Scientist: The target is UPF0235 protein BHW65_07505 from Verrucomicrobiota.

Target sequence: MSETFRIRAVPNAPKSAPAGAYADGVKIKINAPASDGRANAELVKFLSKFFGVGRGGVKIISGETSRDKLVRIEGAQNCLERLRAGE

Starting binder: SDRARAEQLARDLPKMQLDFRGIVAEYQETGPADAGTIKRHAELNAAELKDKIDFLERQKAKGRLTGEQKSKLAQIKTVRRQFLGLLAHISQ

Co-folded model of the target and the binder:
Amino acid sequence: MSETFRIRAVPNAPKSAPAGAYADGVKIKINAPASDGRANAELVKFLSKFFGVGRGGVKIISGETSRDKLVRIEGAQNCLERLRAGE
Amino acid sequence: SDRARAEQLARDLPKMQLDFRGIVAEYQETGPADAGTIKRHAELNAAELKDKIDFLERQKAKGRLTGEQKSKLAQIKTVRRQFLGLLAHISQ
């Protein structure tokens, strides 16, 4: 099972956390700088932990250098709803 | 600084190219089911690419780009055109 959805990434946050709905996606605060792929690595780590999936279960499909990211999660359900709820 | 930003945008080109390839692969796999989400992401990415292109064009007009950076700018424009082509295809 897999789910693809949009993320608005907000780097340089004091703590990585979901930050509510953002249009048809979700805003996620990221405790890492945007440079050198560190924000992307922290995002993958955060989502892996949040959904209880292995790192191979989180893929940034598109938006590596963009604030808007298209992400696919393998091995979890209702991913967008759960992020919007802040679970 | 403007110089640092121009350098970073040139370094980002391979990731921009991979982004397009990734979204095309996702669209081919999911088809109409995720078309709205894919379309919205492609719209936002194309708009961001336009802002990046506009910045680099201003630096070029000021004589502040190297030959390599001018070549990268042309390739970034090609990536944006690719996203726009995908949007046109999905929007039919």
């Amino acid at each position: 099972m897999s789910e693809t959805f949009r993320i608005r990434a907000v780097p340089n946050a004091p703590k990585s956390a979901p930050a509510g709905a953002y249009a048809d996606g979700v805003k996620i605060k990221i405790n890492a700088p945007a440079s050198d792929g560190r924000a992307n690595a922290e995002l993958v780590k955060f989502l892996s932990k949040f959904f209880g999936v292995g790192r191979g279960g989180v893929k940034i499909i598109s938006g590596e250098t963009s604030r808007d990211k298209l992400v696919r999660i393998e091995g979890a359900q209702n991913c967008l709803e759960r992020l919007r709820a802040g679970e | 600084s403007d110089r640092a930003r121009a350098e970073q945008l040139a370094r980002d080109l391979p990731k921009m190219q991979l982004d397009f390839r990734g979204i095309v692969a996702e669209y081919q796999e999911t088809g109409p089911a995720d078309a709205g989400t894919i379309k919205r992401h492609a719209e936002l990415n194309a708009a961001e690419l336009k802002d990046k292109i506009d910045f680099l064009e201003r630096q070029k007009a000021k004589g502040r780009l190297t030959g390599e950076q001018k070549s990268k700018l042309a390739q970034i424009k090609t990536v944006r055109r690719q996203f726009l082509g995908l949007l046109a295809h999905i929007s039919q």

All structures and effects on binding here are computed, not measured.

The first step changes the binder's histidine 41 to tryptophan and glutamate 48 to glutamine. On helix 2, His41 hydrogen-bonds to target Ser62 and Asp68, and Glu48 to target Ser66. Does this variant bind more tightly?

Colleague: No; predicted binding is much weaker. Trp41 keeps the Ser62 bond but loses the one to Asp68, while Gln48 leaves Ser66 for Asp68. The original polar pairings probably fit better, though either mutation could be responsible.

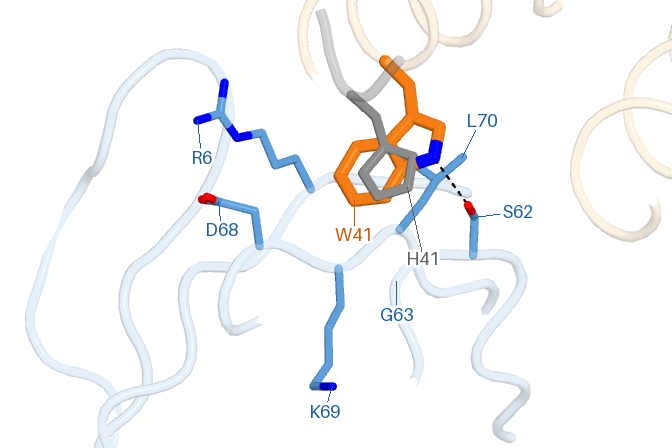
Histidine 41 to tryptophan, old side chain gray and new orange, with target residues including Ser62 and Asp68 in blue. The close-ups each come from a single predicted structure, whose polar contacts are dashed; some don't hold up in repeat predictions, and the text doesn't count them.

Scientist: Binder Glu29 forms a salt bridge with target Arg72, and binder Arg40 lies against the like-charged target Arg6. Would ordering glutamate 29 to tryptophan with arginine 40 to histidine give me a better binder?

Colleague: No, a worse one is predicted. His40 hydrogen-bonds to target Arg6 and Asp24, but Trp29 only grazes Arg72, and binder His41 loses its bond to target Asp68. Those losses may outweigh the gains.

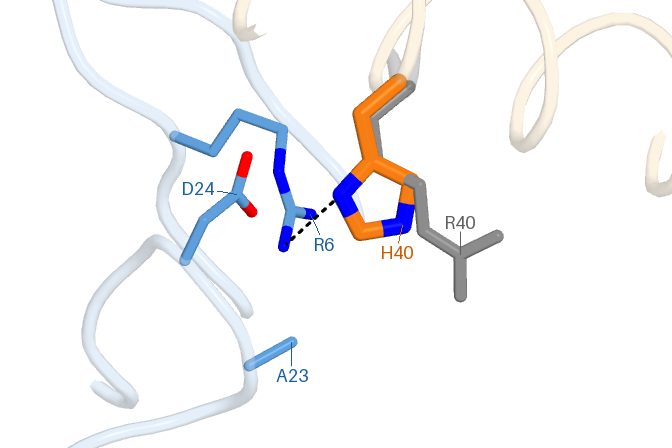
Arginine 40 to histidine, beside target Arg6, Ala23 and Asp24.

Scientist: Binder Glu26, on helix 1, contacts target Thr4 and Ile61 and pairs with Arg72, while binder Ile38 brushes target Leu70. Would glutamate 26 to isoleucine with isoleucine 38 to glutamate strengthen the grip?

Colleague: No, the predicted grip weakens sharply. No reliable bound arrangement emerges, so there are no new contacts to interpret. Placing a charge near the nonpolar Leu70 is one possible cost.

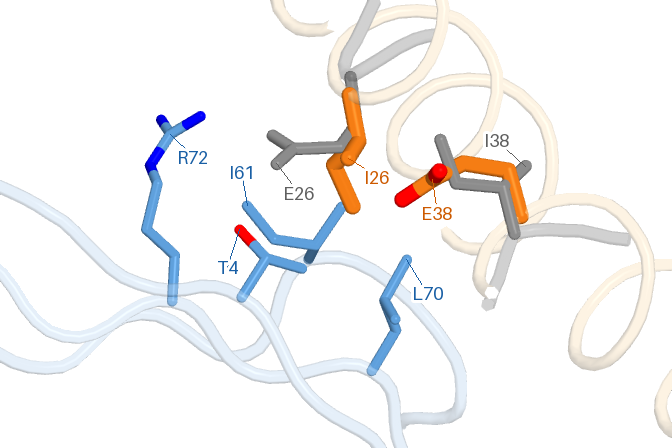
Glutamate 26 to isoleucine and isoleucine 38 to glutamate, overlaid on the earlier pose near target Thr4, Ile61, Leu70 and Arg72.

Scientist: On binder helix 2, Asp34 hardly reaches target Thr4, and Leu44 rests against target Asp68. Is aspartate 34 to leucine with leucine 44 to alanine tolerated without loss of affinity?

Colleague: Yes, and predicted affinity even improves greatly, making this the running best. Leu34 settles against Thr4, Ala44 still touches Asp68, and binder Arg40 gains a salt bridge to target Asp24. Leucine may suit threonine's methyl group, and alanine may relieve crowding beside Asp68, but their contributions can't be separated.

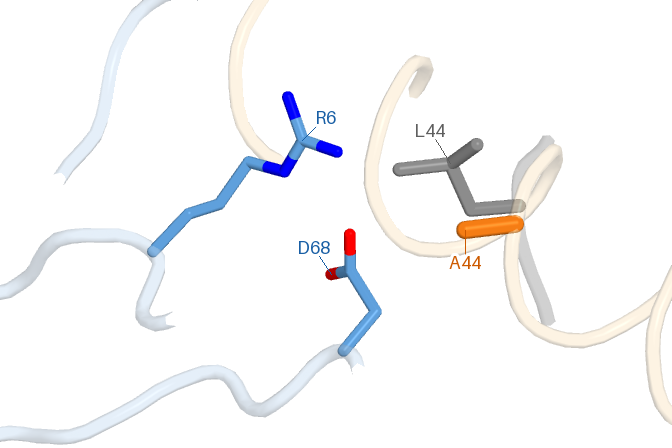
Leucine 44 to alanine, beside target Arg6 and Asp68.

Scientist: Binder Lys15 leans on target Thr65, and binder Ile23 skims target Ile61, Ser62 and Leu70. Say we engineer lysine 15 to glutamate and isoleucine 23 to glutamate. Gain, loss, or no real change?

Colleague: A large predicted loss, with no dependable placement of the binder. Glu15 might repel target Glu64, and Glu23 might bury a charge beside nonpolar side chains.

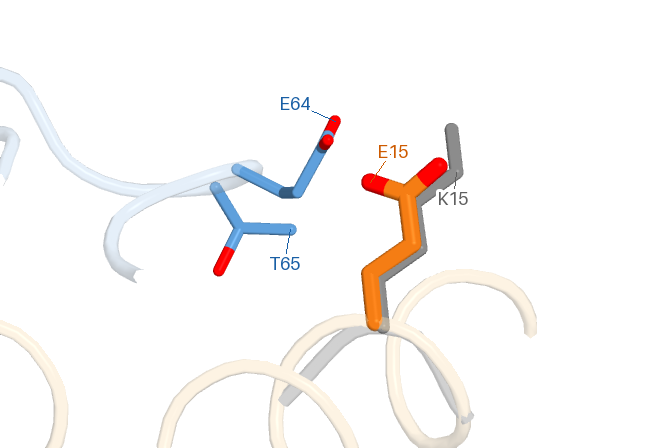
Lysine 15 to glutamate, overlaid on the earlier pose near target Glu64 and Thr65.

Scientist: Next come glycine 22 to serine and histidine 41 to serine. Binder Gly22 just reaches target Ile61, while His41 nestles among target Arg6, Ser62, Asp68, Lys69 and Leu70. Does this bind more tightly than the running best?

Colleague: No; modelled binding is weaker. Ser22 hydrogen-bonds to Ile61's backbone, but Ser41 makes only faint contact, and binder Asp19 loses bonds to target Ser62 and Glu64. Serine seems too short to fill histidine's place, and a side chain at 22 may shift helix 1.

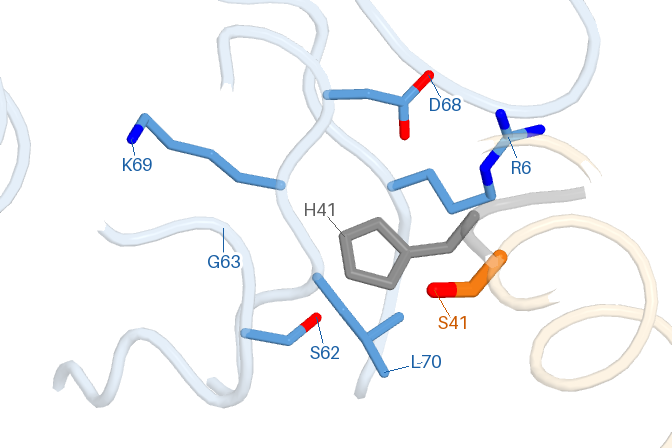
Histidine 41 to serine, among target Arg6, Ser62, Asp68 and Leu70.

Scientist: Binder Leu18 on helix 1 and Leu87 on helix 3 have no lasting target contact. Would ordering leucine 18 to arginine with leucine 87 to valine give me a better binder?

Colleague: Yes, a better one by prediction, and it becomes the running best. Arg18 forms a salt bridge with target Glu64, and binder Lys52 adds a hydrogen bond to target Thr65. Val87 stays off the interface, so the charge pair is a plausible explanation, though it isn't isolated.

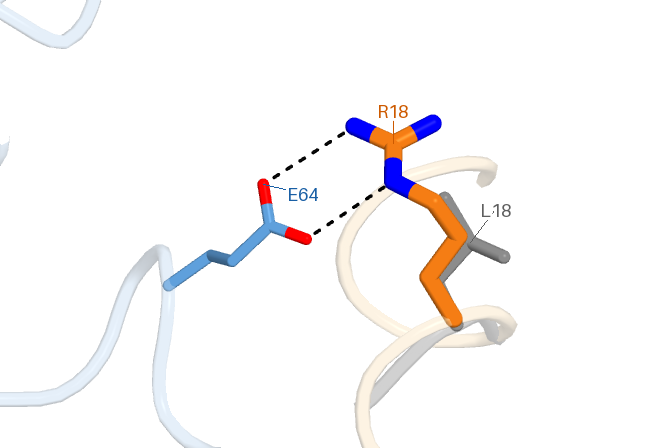
Leucine 18 to arginine, beside target Glu64.

Scientist: Binder Gly22 still grazes target Ile61, and Lys52 bonds to target Thr65's backbone and side chain. Would glycine 22 to threonine with lysine 52 to asparagine strengthen the grip?

Colleague: No, it weakens the computed grip. Thr22 bonds to Ile61's backbone, but the shorter Asn52 lets go of Thr65. Binder Asp19 also loses its backbone bond with target Ser62, as in the Ser22 variant, which suggests that glycine permits a closer fit.

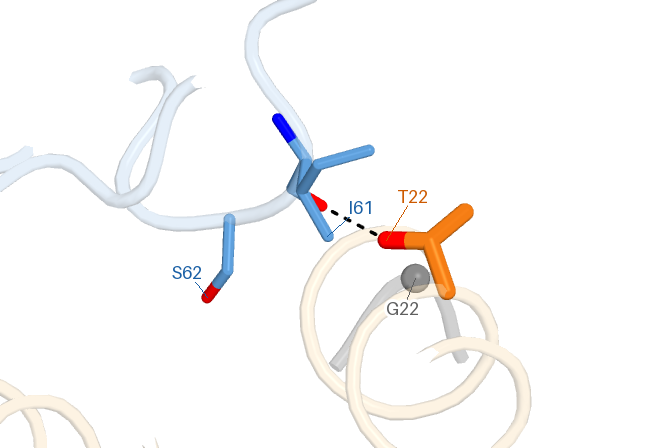
Glycine 22 to threonine, beside target Ile61 and Ser62.

Scientist: Binder Arg18 pairs with target Glu64, while Glu26 pairs with target Arg72 and hydrogen-bonds to Thr4. Is arginine 18 to asparagine with glutamate 26 to methionine tolerated?

Colleague: Yes, with predicted affinity about unchanged, so the running best stays. Those polar links disappear, but Met26 lies against target Thr4 and Ile61, and binder Glu29 pairs with Arg72. That pairing and the nonpolar packing may offset the losses.

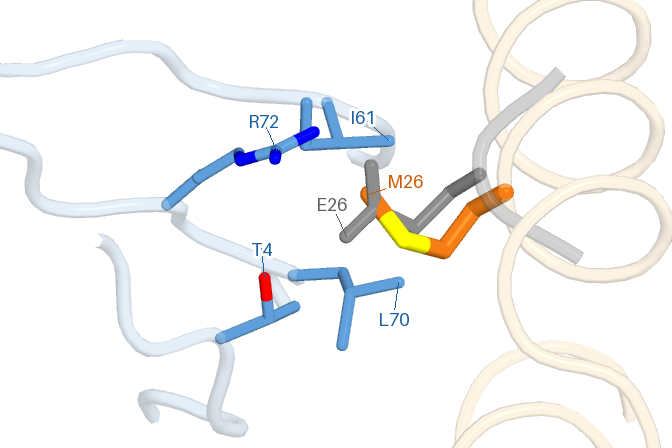
Glutamate 26 to methionine, among target Thr4, Ile61, Leu70 and Arg72.

Scientist: Say we engineer isoleucine 23 to alanine and glutamate 26 to leucine into the binder. Ile23 lightly touches target Ile61, Ser62 and Leu70, and Glu26 contacts target Thr4, Ile61 and Arg72. Gain, loss, or no real change?

Colleague: A predicted gain, and both mutations join the running best. Leu26 fits against Thr4 and Leu70, Ala23 skims Ser62, and binder Met16 and Asp19 gain contacts with target Thr65. Leucine probably suits this nonpolar strand surface, while the smaller alanine may let helix 1 settle.

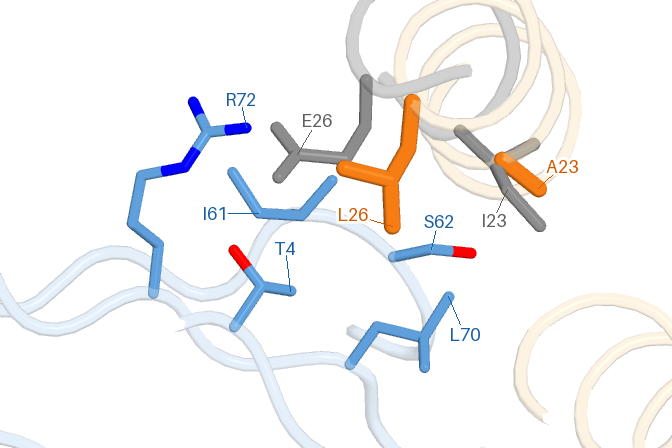
Glutamate 26 to leucine and isoleucine 23 to alanine, near target Thr4, Ser62 and Leu70.

Scientist: Binder His41 bonds to target Ser62 and Asp68. Glu48 now pairs with target Arg8 and bonds to Ser66 and Arg67's backbone. Does histidine 41 to methionine with glutamate 48 to leucine give tighter binding?

Colleague: No; binding is expected to be far weaker. Met41 and Leu48 still touch the target, but those polar links vanish, as do the Thr65 contacts of binder Met16 and Asp19. Packing alone apparently cannot satisfy this polar patch.

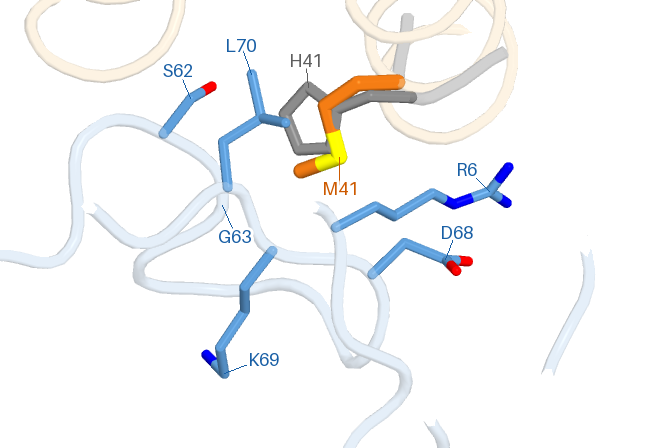
Histidine 41 to methionine, among target Ser62, Asp68, Lys69 and Leu70.

Scientist: Binder Gly36 brushes target Asp24, and Arg40 forms a salt bridge with it, close to target Arg6. Would ordering glycine 36 to glutamine with arginine 40 to leucine give me a better binder?

Colleague: No, an equivalent one is predicted, and neither mutation is kept. Gln36 finds no stable partner, and Leu40 scarcely reaches Arg6 or Asp24. Losing the attraction to Asp24 may be balanced by removing the repulsion from Arg6.

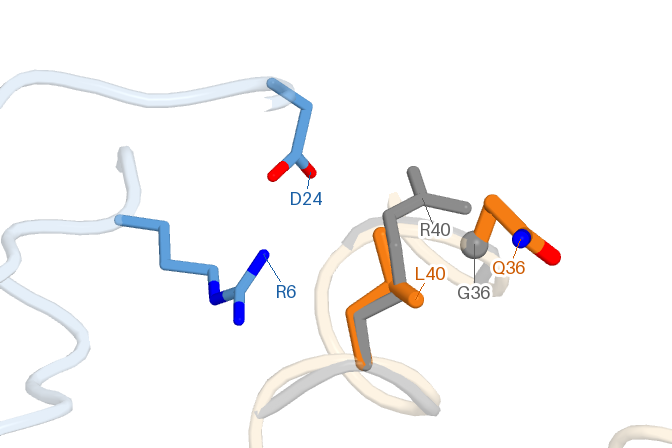
Arginine 40 to leucine and glycine 36 to glutamine, beside target Arg6 and Asp24.

Scientist: Binder Gly22 skims target Ile61 and Ser62, and His41 links target Ser62 and Asp68. Would glycine 22 to valine with histidine 41 to lysine strengthen the grip?

Colleague: No, the modelled grip is much weaker, and the binder has no convincing position on the target. Valine may crowd the strand, and flexible lysine may not reproduce the ring's bonding geometry, but no contacts confirm either idea.

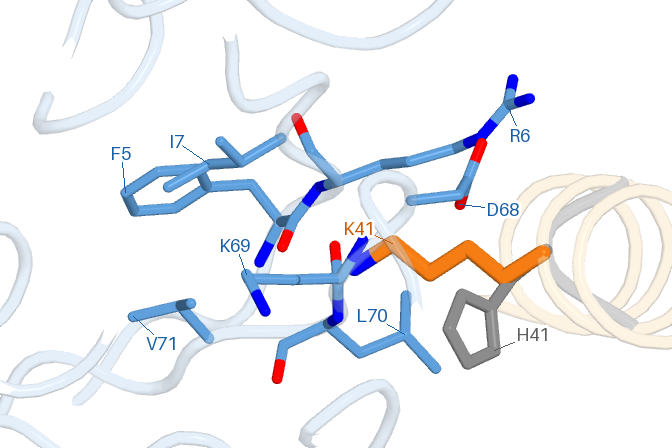
Histidine 41 to lysine, overlaid on the earlier pose near target Arg6, Asp68, Lys69 and Leu70.

Scientist: Binder Ala23 grazes target Ser62, and Arg40 pairs with target Asp24. Is alanine 23 to threonine with arginine 40 to tryptophan tolerated without loss of affinity?

Colleague: No, predicted affinity drops. Thr23 hydrogen-bonds to Ser62, and Trp40 covers the target's Arg6, Ala23 and Asp24. The salt bridge goes, and binder Met16 leaves target Thr65. Since the Leu40 variant does without that bridge, added bulk at either position is the likelier cause.

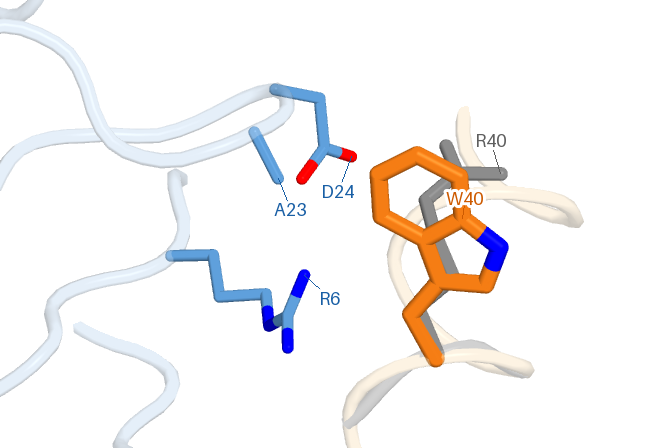
Arginine 40 to tryptophan, beside target Arg6, Ala23 and Asp24.

Scientist: Say we engineer alanine 23 to histidine and histidine 41 to leucine. Both binder residues meet target Ser62, Ala23 faintly and His41 through a hydrogen bond. Gain, loss, or no real change?

Colleague: A large computed loss, with no trustworthy bound structure. Leucine's side chain cannot hydrogen-bond, and a ring at 23 may be too large for the gap.

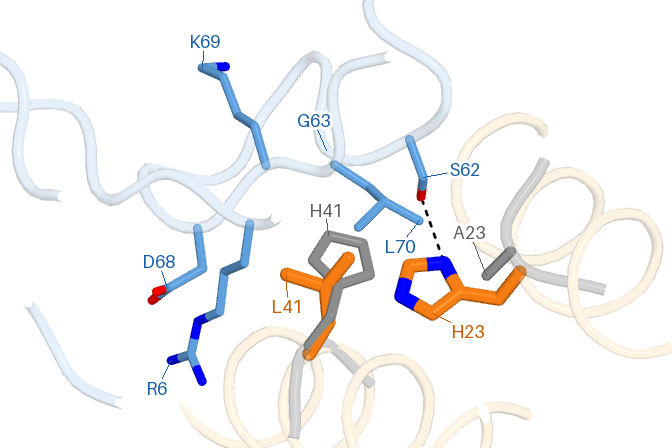
Histidine 41 to leucine and alanine 23 to histidine, overlaid on the earlier pose near target Ser62, Asp68 and Leu70.

Scientist: Take histidine 41 to phenylalanine and glutamate 48 to threonine. Binder His41 holds target Ser62 and Asp68, and Glu48 holds target Arg8, Ser66 and Arg67. Does this bind more tightly than the running best?

Colleague: No; predicted binding is weaker. Phe41 fills the site without hydrogen bonds, Thr48 hardly reaches Ser66, and binder Met16 and Asp19 lose target Thr65. The ring probably preserves shape, but not the polar chemistry.

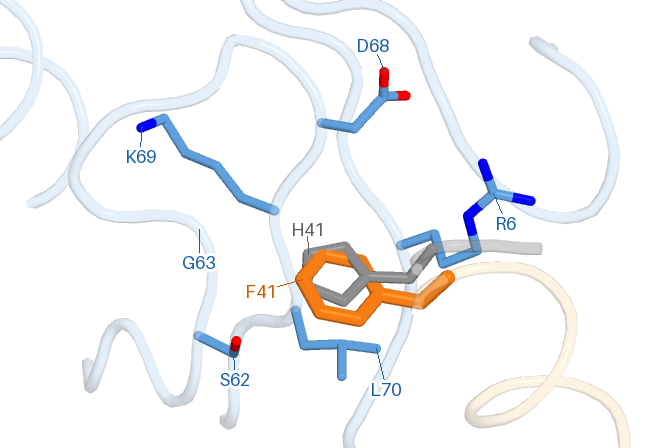
Histidine 41 to phenylalanine, among target Ser62, Gly63, Asp68 and Leu70.

Scientist: Which design is best overall?

Colleague: The one carrying Arg18, Ala23, Leu26, Leu34, Ala44 and Val87. It has a confidently modelled interface and is predicted to bind far better than the start.

Final binder: SDRARAEQLARDLPKMQRDFRGAVALYQETGPALAGTIKRHAEANAAELKDKIDFLERQKAKGRLTGEQKSKLAQIKTVRRQFLGLVAHISQ

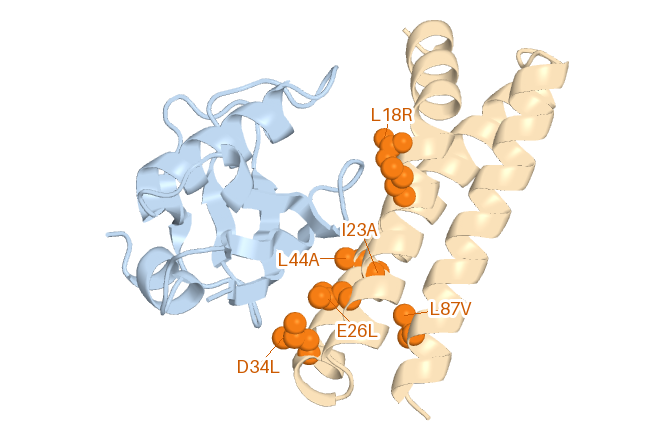
The whole final complex, target pale blue and binder pale orange, with side chains that differ from the start as orange spheres.

Scientist: What does this target want from a binder?

Colleague: The predictions favor a polar center, with binder His41 bonding to target Ser62 and Asp68, and binder Glu48 reaching target Arg8 and Ser66. Binder Asp19, Arg18 and Lys52 hold the target's Gly63 to Thr65 loop through hydrogen bonds and a salt bridge.

Beside that center, they favor leucines at binder positions 26 and 34 against target Thr4, a glutamate at 29 for target Arg72, and small residues at 22, 23 and 44. Binder position 40 appears to accept arginine or leucine.

They disfavor replacing His41 or Glu48, adding bulk at 22 or 23, and introducing acids at 15, 23 or 38. Because every step pairs mutations, each single-position preference remains an inference.